Interviewer: The target is an ABM domain-containing protein from Rhodobacterales.

Its sequence: MGVIHLTGTLRCAPDQQQNVRDALPDHIALTRAEPGCLEFEVVETAPGLFAVSELFSDQAAFDAHQTRTRASAWFAVSEGMVREYKITTV

The starting nanobody, numbered sequentially along the chain: EVQLVESGGGLVQPGGSLTLSCAASGSISSIYLMAWYRQAPGKKRELVAGISRSGLIGRMDSVKGRFTISRDNAKNSVYLQMNSLRAEDTAVYYCAALPYALSLKLYWGQGTLVTVSS

Co-folded model of the target and the binder:
């Protein structure tokens, strides 16, 4: 058992950028309040390109996060984004 | 490169307390994750508690309410306050660090032995 570390990028189309920026603060706050979330960072590094780094204390916490996210307003807003993630257990 | 030095292990009676300390050195300003792991004889190394750069904490269920993790970012140090110690807490305790958000592997200290026996 170990810490789950996710890193990667999200990219959205130009016409989605403001909707993503508007939805992101609530998604971050809700995620950081989840049991077992050790870190959740999303930073826009260029227009429509977001760098993501996440830490969860175990697989159960990570799975719970994925379940909440799929049922959230963020999921609808982010549906069309291109994701490139790497997940490791450290 | 990060180097980790643990201290504070020792022999303690059941119900007792110990504080473990770990200092990280190297050319790094703020370590992304600092954590304590432990390994008892014949067991796999397991996460005890971790604390991120932003201060969020994770602890294994069996130590909740007994162990407290804290960090001092200015000193790149992490502390594990262990209270109400039990025989099953006997292990070598390892400090671990994930230096950067994009790091792929932990750096490890050499370990400090904690023995809980009557």
């Amino acid at each position: 058992m170990g810490v789950i570390h996710l890193t990667g990028t999200l990219r959205c189309a130009p016409d989605q950028q403001q909707n993503v920026r508007d939805a992101l603060p609530d998604h971050i706050a809700l995620t950081r309040a989840e049991p077992g979330c050790l870190e959740f960072e999303v930073v826009e590094t260029a227009p429509g390109l977001f760098a993501v780094s996440e830490l969860f204390s175990d697989q159960a916490a990570f799975d719970a996060h994925q379940t909440r996210t799929r049922a959230s307003a963020w999921f609808a807003v982010s549906e069309g984004m291109v994701r490139e993630y790497k997940i490791t257990t450290v | 490169e990060v180097q980790l030095v643990e201290s504070g292990g020792g022999l303690v009676q059941p119900g007792g307390s110990l504080t473990l300390s770990c200092a990280a050195s190297g050319s790094i300003s703020s370590i992304y994750l600092m954590a304590w792991y432990r390994q008892a004889p014949g067991k796999k190394r397991e996460l005890v508690a971790g604390i991120s750069r932003s201060g969020l904490i994770g602890r294994m269920d069996s130590v909740k309410g007994r162990f407290t993790i804290s960090r001092d970012n200015a000193k790149n140090s992490v502390y594990l306050q262990m209270n109400s110690l039990r025989a099953e807490d006997t292990a070598v305790y390892y400090c671990a660090a994930l230096p950067y958000a994009l790091s792929l592997k932990l750096y490890w200290g050499q370990g400090t032995l904690v023995t809980v026996s009557s």

Designer: All structures and changes in binding here are computed predictions, not measurements.

Interviewer: Would the binder substitution Ala101Asn, in CDR3, leave binding unaffected?

Designer: No, binding is predicted to drop. The backbone of Ala101 hydrogen-bonds to target His5. Asparagine yields no reliable pose, so I can only infer that a larger side chain crowds this close approach. Alanine stays.

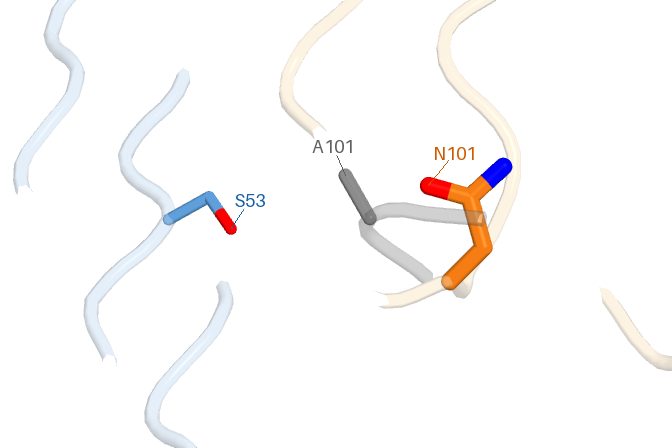
Ala101Asn beside target Ser53, with the old side chain gray, the new one orange and target residues blue. The close-ups each come from a single predicted structure, whose polar contacts are dashed; the description keeps to bonds found in a majority of the models.

Interviewer: Were the binder to carry Leu104Ser, also in CDR3, how would it fare?

Designer: Likely better, and this becomes the running best. Leucine only grazes target Lys86 and Val90, and serine grazes just Val90. Elsewhere, binder Leu47 gains packing on target Ser57, while binder Ser52 loses its packing on target Leu38. A polar side chain may suit a position that offers leucine so little to lie against.

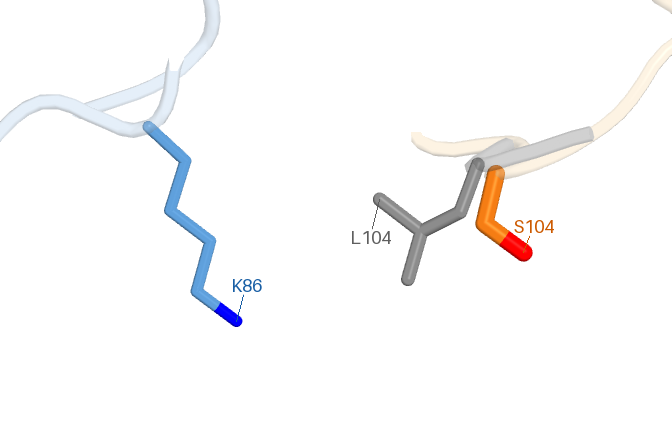
Leu104Ser with target Lys86.

Interviewer: Is binding enhanced by adding Ser52Tyr in CDR2?

Designer: No, it is predicted to be greatly diminished. Ser52 hydrogen-bonds to target Glu39 and the backbone of target Leu38. The variant cannot be placed with confidence, perhaps because an aromatic ring does not fit where the small hydroxyl sits.

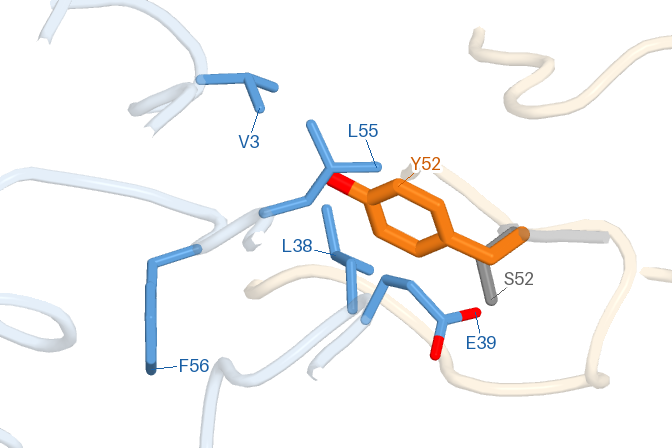
Ser52Tyr laid onto the earlier design's pose, with target Val3, Leu38, Glu39, Leu55 and Phe56.

Interviewer: Is it true that Gly50Met, in the same loop, would make no difference?

Designer: No, predicted binding falls steeply. Gly50 lies just within reach of target Leu38, and methionine gives no dependable pose. Light contact need not mean there is room for a long side chain.

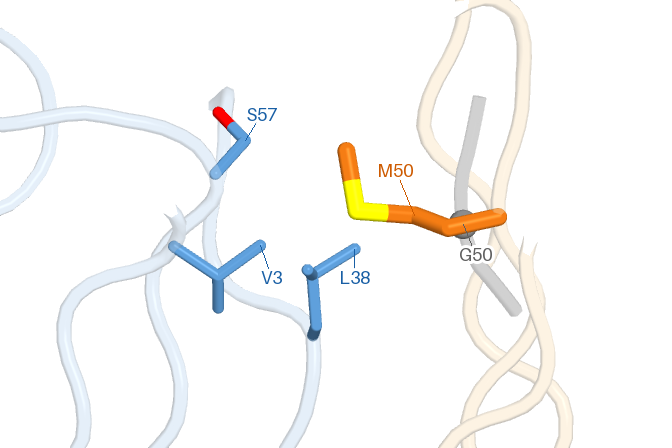
Gly50Met among target Val3, Leu38 and Ser57.

Interviewer: How would Ser54Lys in CDR2 compare with the running best?

Designer: Likely far worse. Ser54 hydrogen-bonds to target Arg32 and Glu39, whereas lysine's placement is uncertain. A hydroxyl can both donate and accept hydrogen bonds. Lysine's longer side chain only donates, and its charge may repel that arginine.

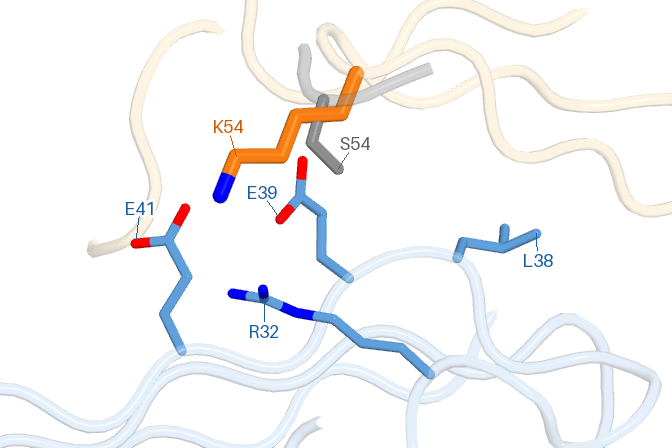
Ser54Lys with target Arg32, Leu38, Glu39 and Glu41.

Interviewer: Does Tyr32Phe in CDR1 strengthen binding?

Designer: No, modelled binding weakens. Phenylalanine keeps the ring's packing on target Glu39 and Leu55 but loses the hydrogen bond to target Ser53. Although binder Ser52 regains packing on target Leu38, that apparently cannot make up for the missing hydroxyl.

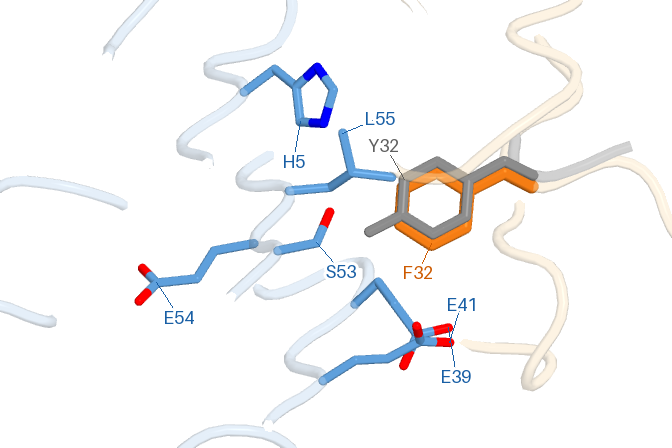
Tyr32Phe with nearby target residues, including Glu39, Ser53 and Leu55.

Interviewer: Would Ala101Thr in CDR3 leave binding as it is?

Designer: No, a large drop is expected. No trustworthy pose shows what becomes of the backbone hydrogen bond to target His5. Like asparagine, threonine is probably too bulky, and branching right beside the backbone may explain its heavier cost.

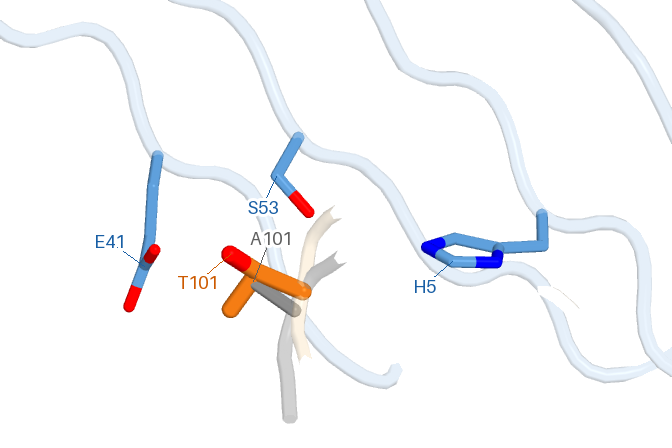
Ala101Thr with target His5, Glu41 and Ser53.

Interviewer: Were the binder to carry Tyr32Leu, how would it do?

Designer: Likely worse than the running best. Leucine has neither the flat ring that lies against target Glu39 and Leu55 nor the hydroxyl that reaches target Ser53. That is a plausible reason, though its own contacts are unresolved.

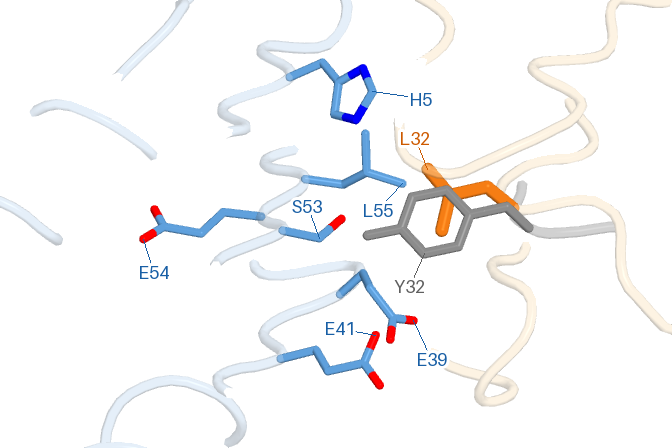
Tyr32Leu in the vicinity of target Glu39, Ser53 and Leu55.

Interviewer: Is binding enhanced by Leu33Ile, next along CDR1?

Designer: No, it is sharply diminished in the prediction. Leu33 rests against target Val3 and Leu55, while isoleucine produces no convincing pose. Both are hydrophobic and equal in size, which suggests that the position of the branch matters.

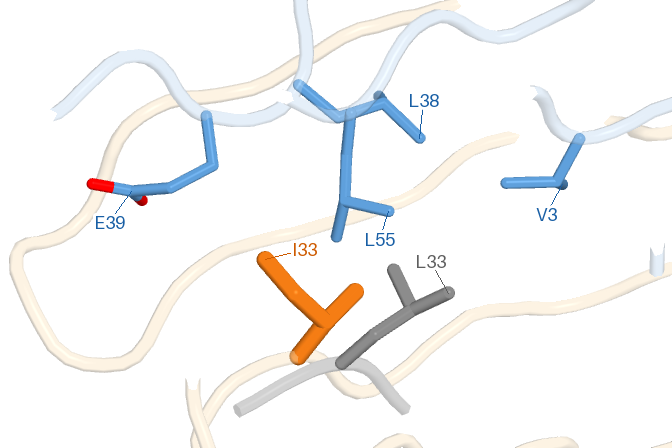
Leu33Ile with target Val3, Leu38, Glu39 and Leu55.

Interviewer: Would the same exchange in CDR3, Leu98Ile, leave binding unaffected?

Designer: No, computed binding drops. Leucine packs against target His5, but isoleucine only brushes target His5, Leu55 and Val90. Binder Ser54 also trades its hydrogen bond to target Arg32 for a backbone one to target Glu39, and binder Ser52 gains packing on target Leu38. The looser fit at His5 may be responsible.

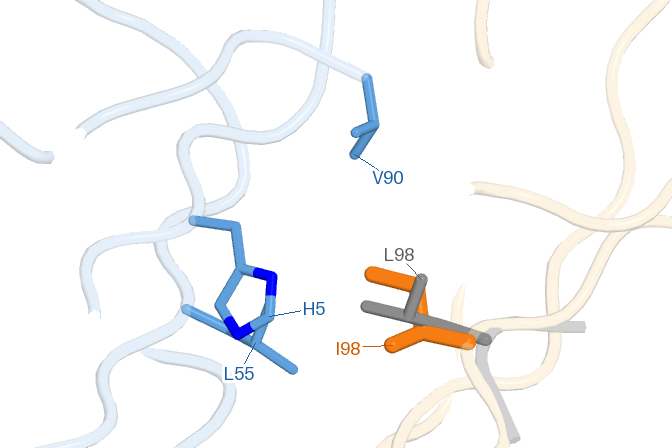
Leu98Ile with target His5, Leu55 and Val90.

Interviewer: How would Ser104Asn fare against the running best?

Designer: Likely on par, so serine stays. Both side chains merely skim target Val90. This fits the idea that this CDR3 position prefers a polar residue to leucine without needing a specific contact.

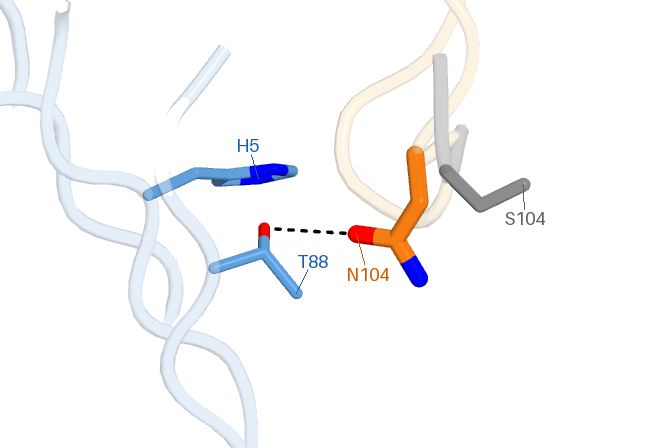
Ser104Asn with target His5 and Thr88.

Interviewer: Does Arg53Lys in CDR2 improve binding?

Designer: No, predicted binding is essentially unaltered, and arginine is kept. At this step either residue makes only glancing contact with target Glu41. Both carry a positive charge near that acid, which may make them interchangeable.

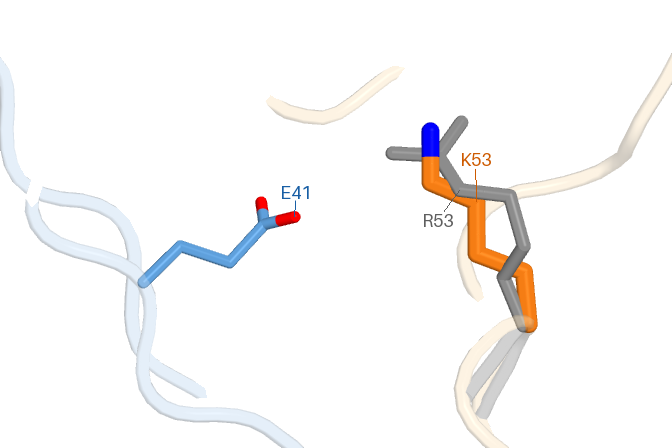
Arg53Lys beside target Glu41.

Interviewer: Is it true that Ser52Asp would leave binding unchanged?

Designer: No, it is expected to fall a long way, and no credible pose emerges. Aspartate cannot replace serine as a hydrogen-bond donor near target Leu38 and Glu39, and it may repel the glutamate. As with tyrosine, size could also count against it.

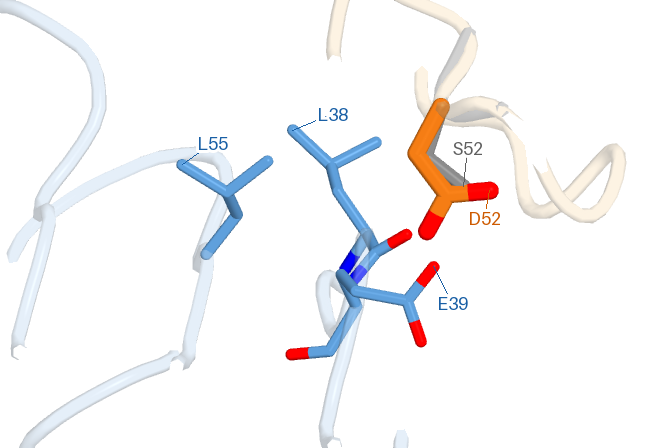
Ser52Asp overlaid on the earlier design's pose, with target Leu38, Glu39 and Leu55.

Interviewer: And how would the binder fare with the opposite charge, Ser52Lys?

Designer: Likely far worse, again without a settled pose, even though target Glu39 is nearby. Aromatic, acidic and basic replacements all do badly, so the position seems to need serine's small size and its hydrogen bonds.

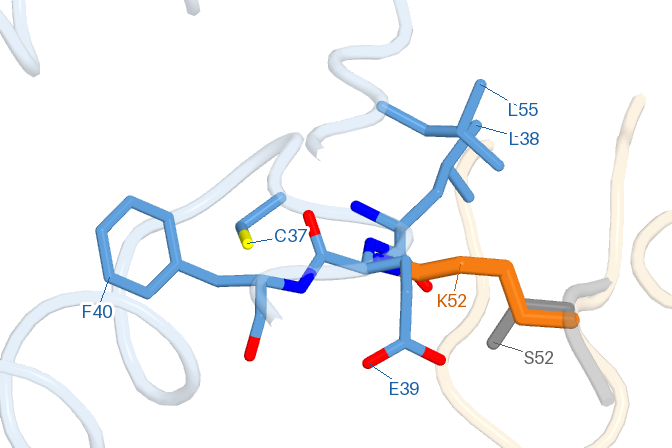
Ser52Lys superposed on the earlier design's pose, with target Cys37, Leu38, Glu39, Phe40 and Leu55.

Interviewer: Is binding enhanced by Leu56Lys in CDR2?

Designer: Yes, the predicted gain is large, making this the running best. Leucine lies against target Arg32, Cys37 and Leu38. Lysine keeps the Leu38 packing and hydrogen-bonds to the backbones of the other two. Its carbon chain probably stands in for leucine while its amine reaches carbonyl oxygens.

Other contacts shift too. Binder Tyr32 gains a hydrogen bond to the backbone of target Ser53, binder Tyr37 gains packing on target Val90, and binder Leu47 moves from target Ser57 to Gly2. Binder Ser54 loses its bond to target Arg32.

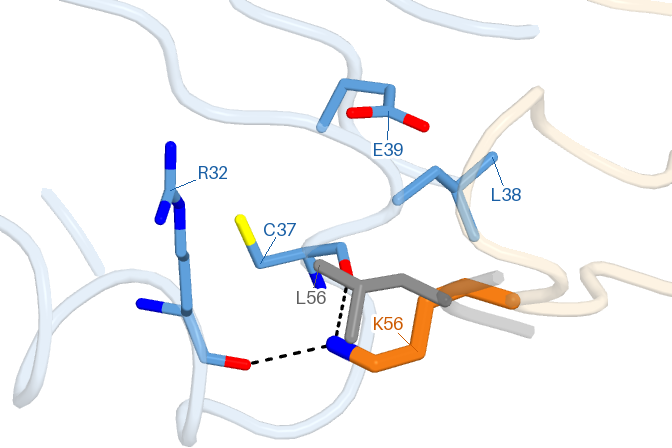
Leu56Lys with target Arg32, Cys37, Leu38 and Glu39.

Interviewer: Would adding Gly58Val, further along CDR2, leave binding unaffected?

Designer: No, binding is predicted to rise, and the substitution joins the running best. Glycine hardly reaches target Leu38 and Ser57, while valine packs against both, apparently filling spare room. Binder Leu47 loses its packing on target Gly2.

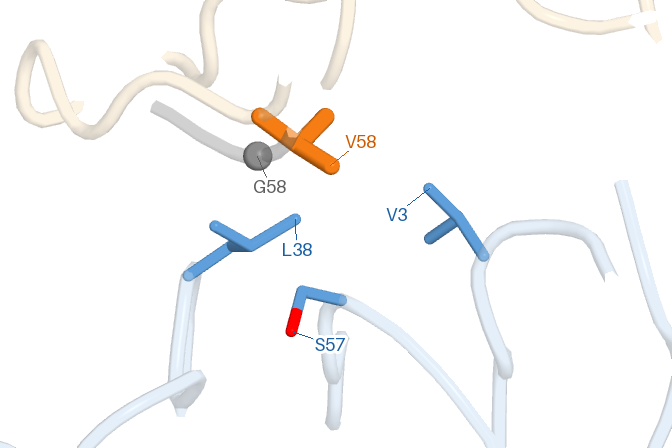
Gly58Val with target Val3, Leu38 and Ser57.

Interviewer: Were that position changed again, by Val58Leu, how would it fare?

Designer: Likely worse, so valine stays. Leucine meets the same target residues, Leu38 and Ser57, and the contacts alone do not explain the difference.

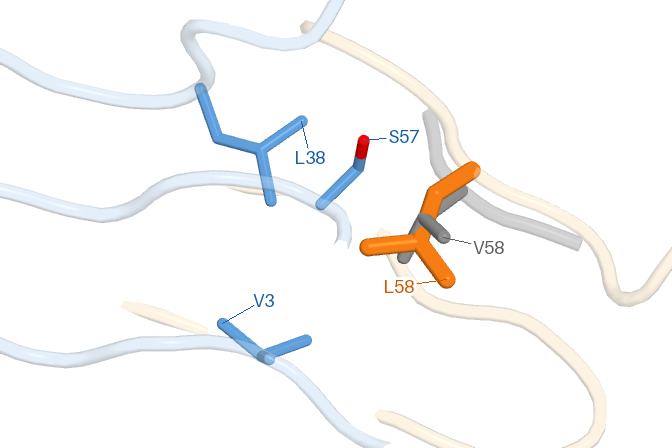
Val58Leu near target Val3, Leu38 and Ser57.

Interviewer: Does Tyr32Arg in CDR1 enhance binding?

Designer: No, modelled binding is much diminished. The new arginine keeps the packing on target Glu39 and forms salt bridges with it and target Glu41, but gives up tyrosine's contacts with target Ser53 and Leu55. Binder Arg53 loses its salt bridge to target Glu41, binder Ala101 its bond to target His5, and binder Leu102 its packing on target Thr7, though binder Leu98 gains packing on target Leu55. The new charge pairs seem to cost the surrounding fit.

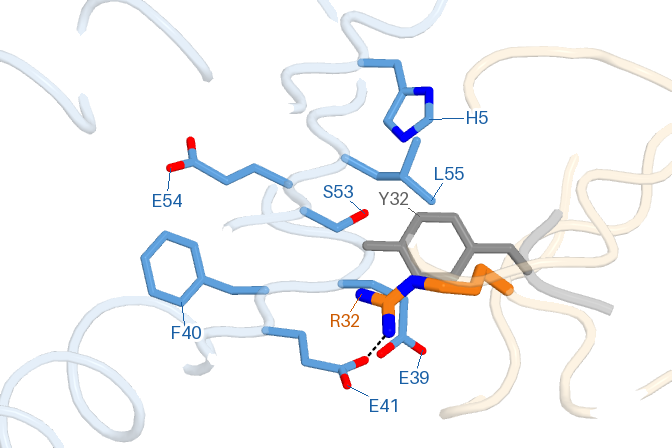
Tyr32Arg with target residues including His5, Glu39, Glu41, Ser53 and Leu55.

Interviewer: Which design ranks highest overall?

Designer: The one carrying Leu56Lys/Gly58Val/Leu104Ser. It is predicted to bind far better than the start, with a confidently modelled interface.

Its sequence: EVQLVESGGGLVQPGGSLTLSCAASGSISSIYLMAWYRQAPGKKRELVAGISRSGKIVRMDSVKGRFTISRDNAKNSVYLQMNSLRAEDTAVYYCAALPYALSSKLYWGQGTLVTVSS

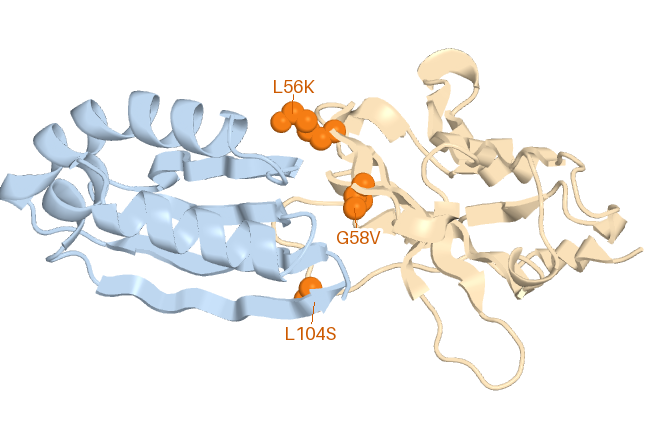
The whole final complex, target pale blue and binder pale orange, with side chains that differ from the start as orange spheres.

Interviewer: What does this target want from a binder?

Designer: The predictions favor close-fitting hydrogen bonds from CDR2 to the target stretch from Cys37 to Glu39. On the binder, that means serines at 52 and 54, a lysine at 56 that reaches the target backbone, and valine at 58 for packing. Arginine or lysine serves at 53, near target Glu41.

In CDR1 they favor Tyr32, with both ring and hydroxyl, and leucine at 33. In CDR3, Leu98 and a small Ala101 engage target His5, and position 104 does better polar. Binder Leu102 meets target Thr7, and binder Tyr37 and Leu106 meet target Val90, though no step tests them.

They disfavor added bulk at binder positions 50, 52, 54 and 101, isoleucine at 33 or 98, leucine at 58, and charges that replace well-placed hydroxyls.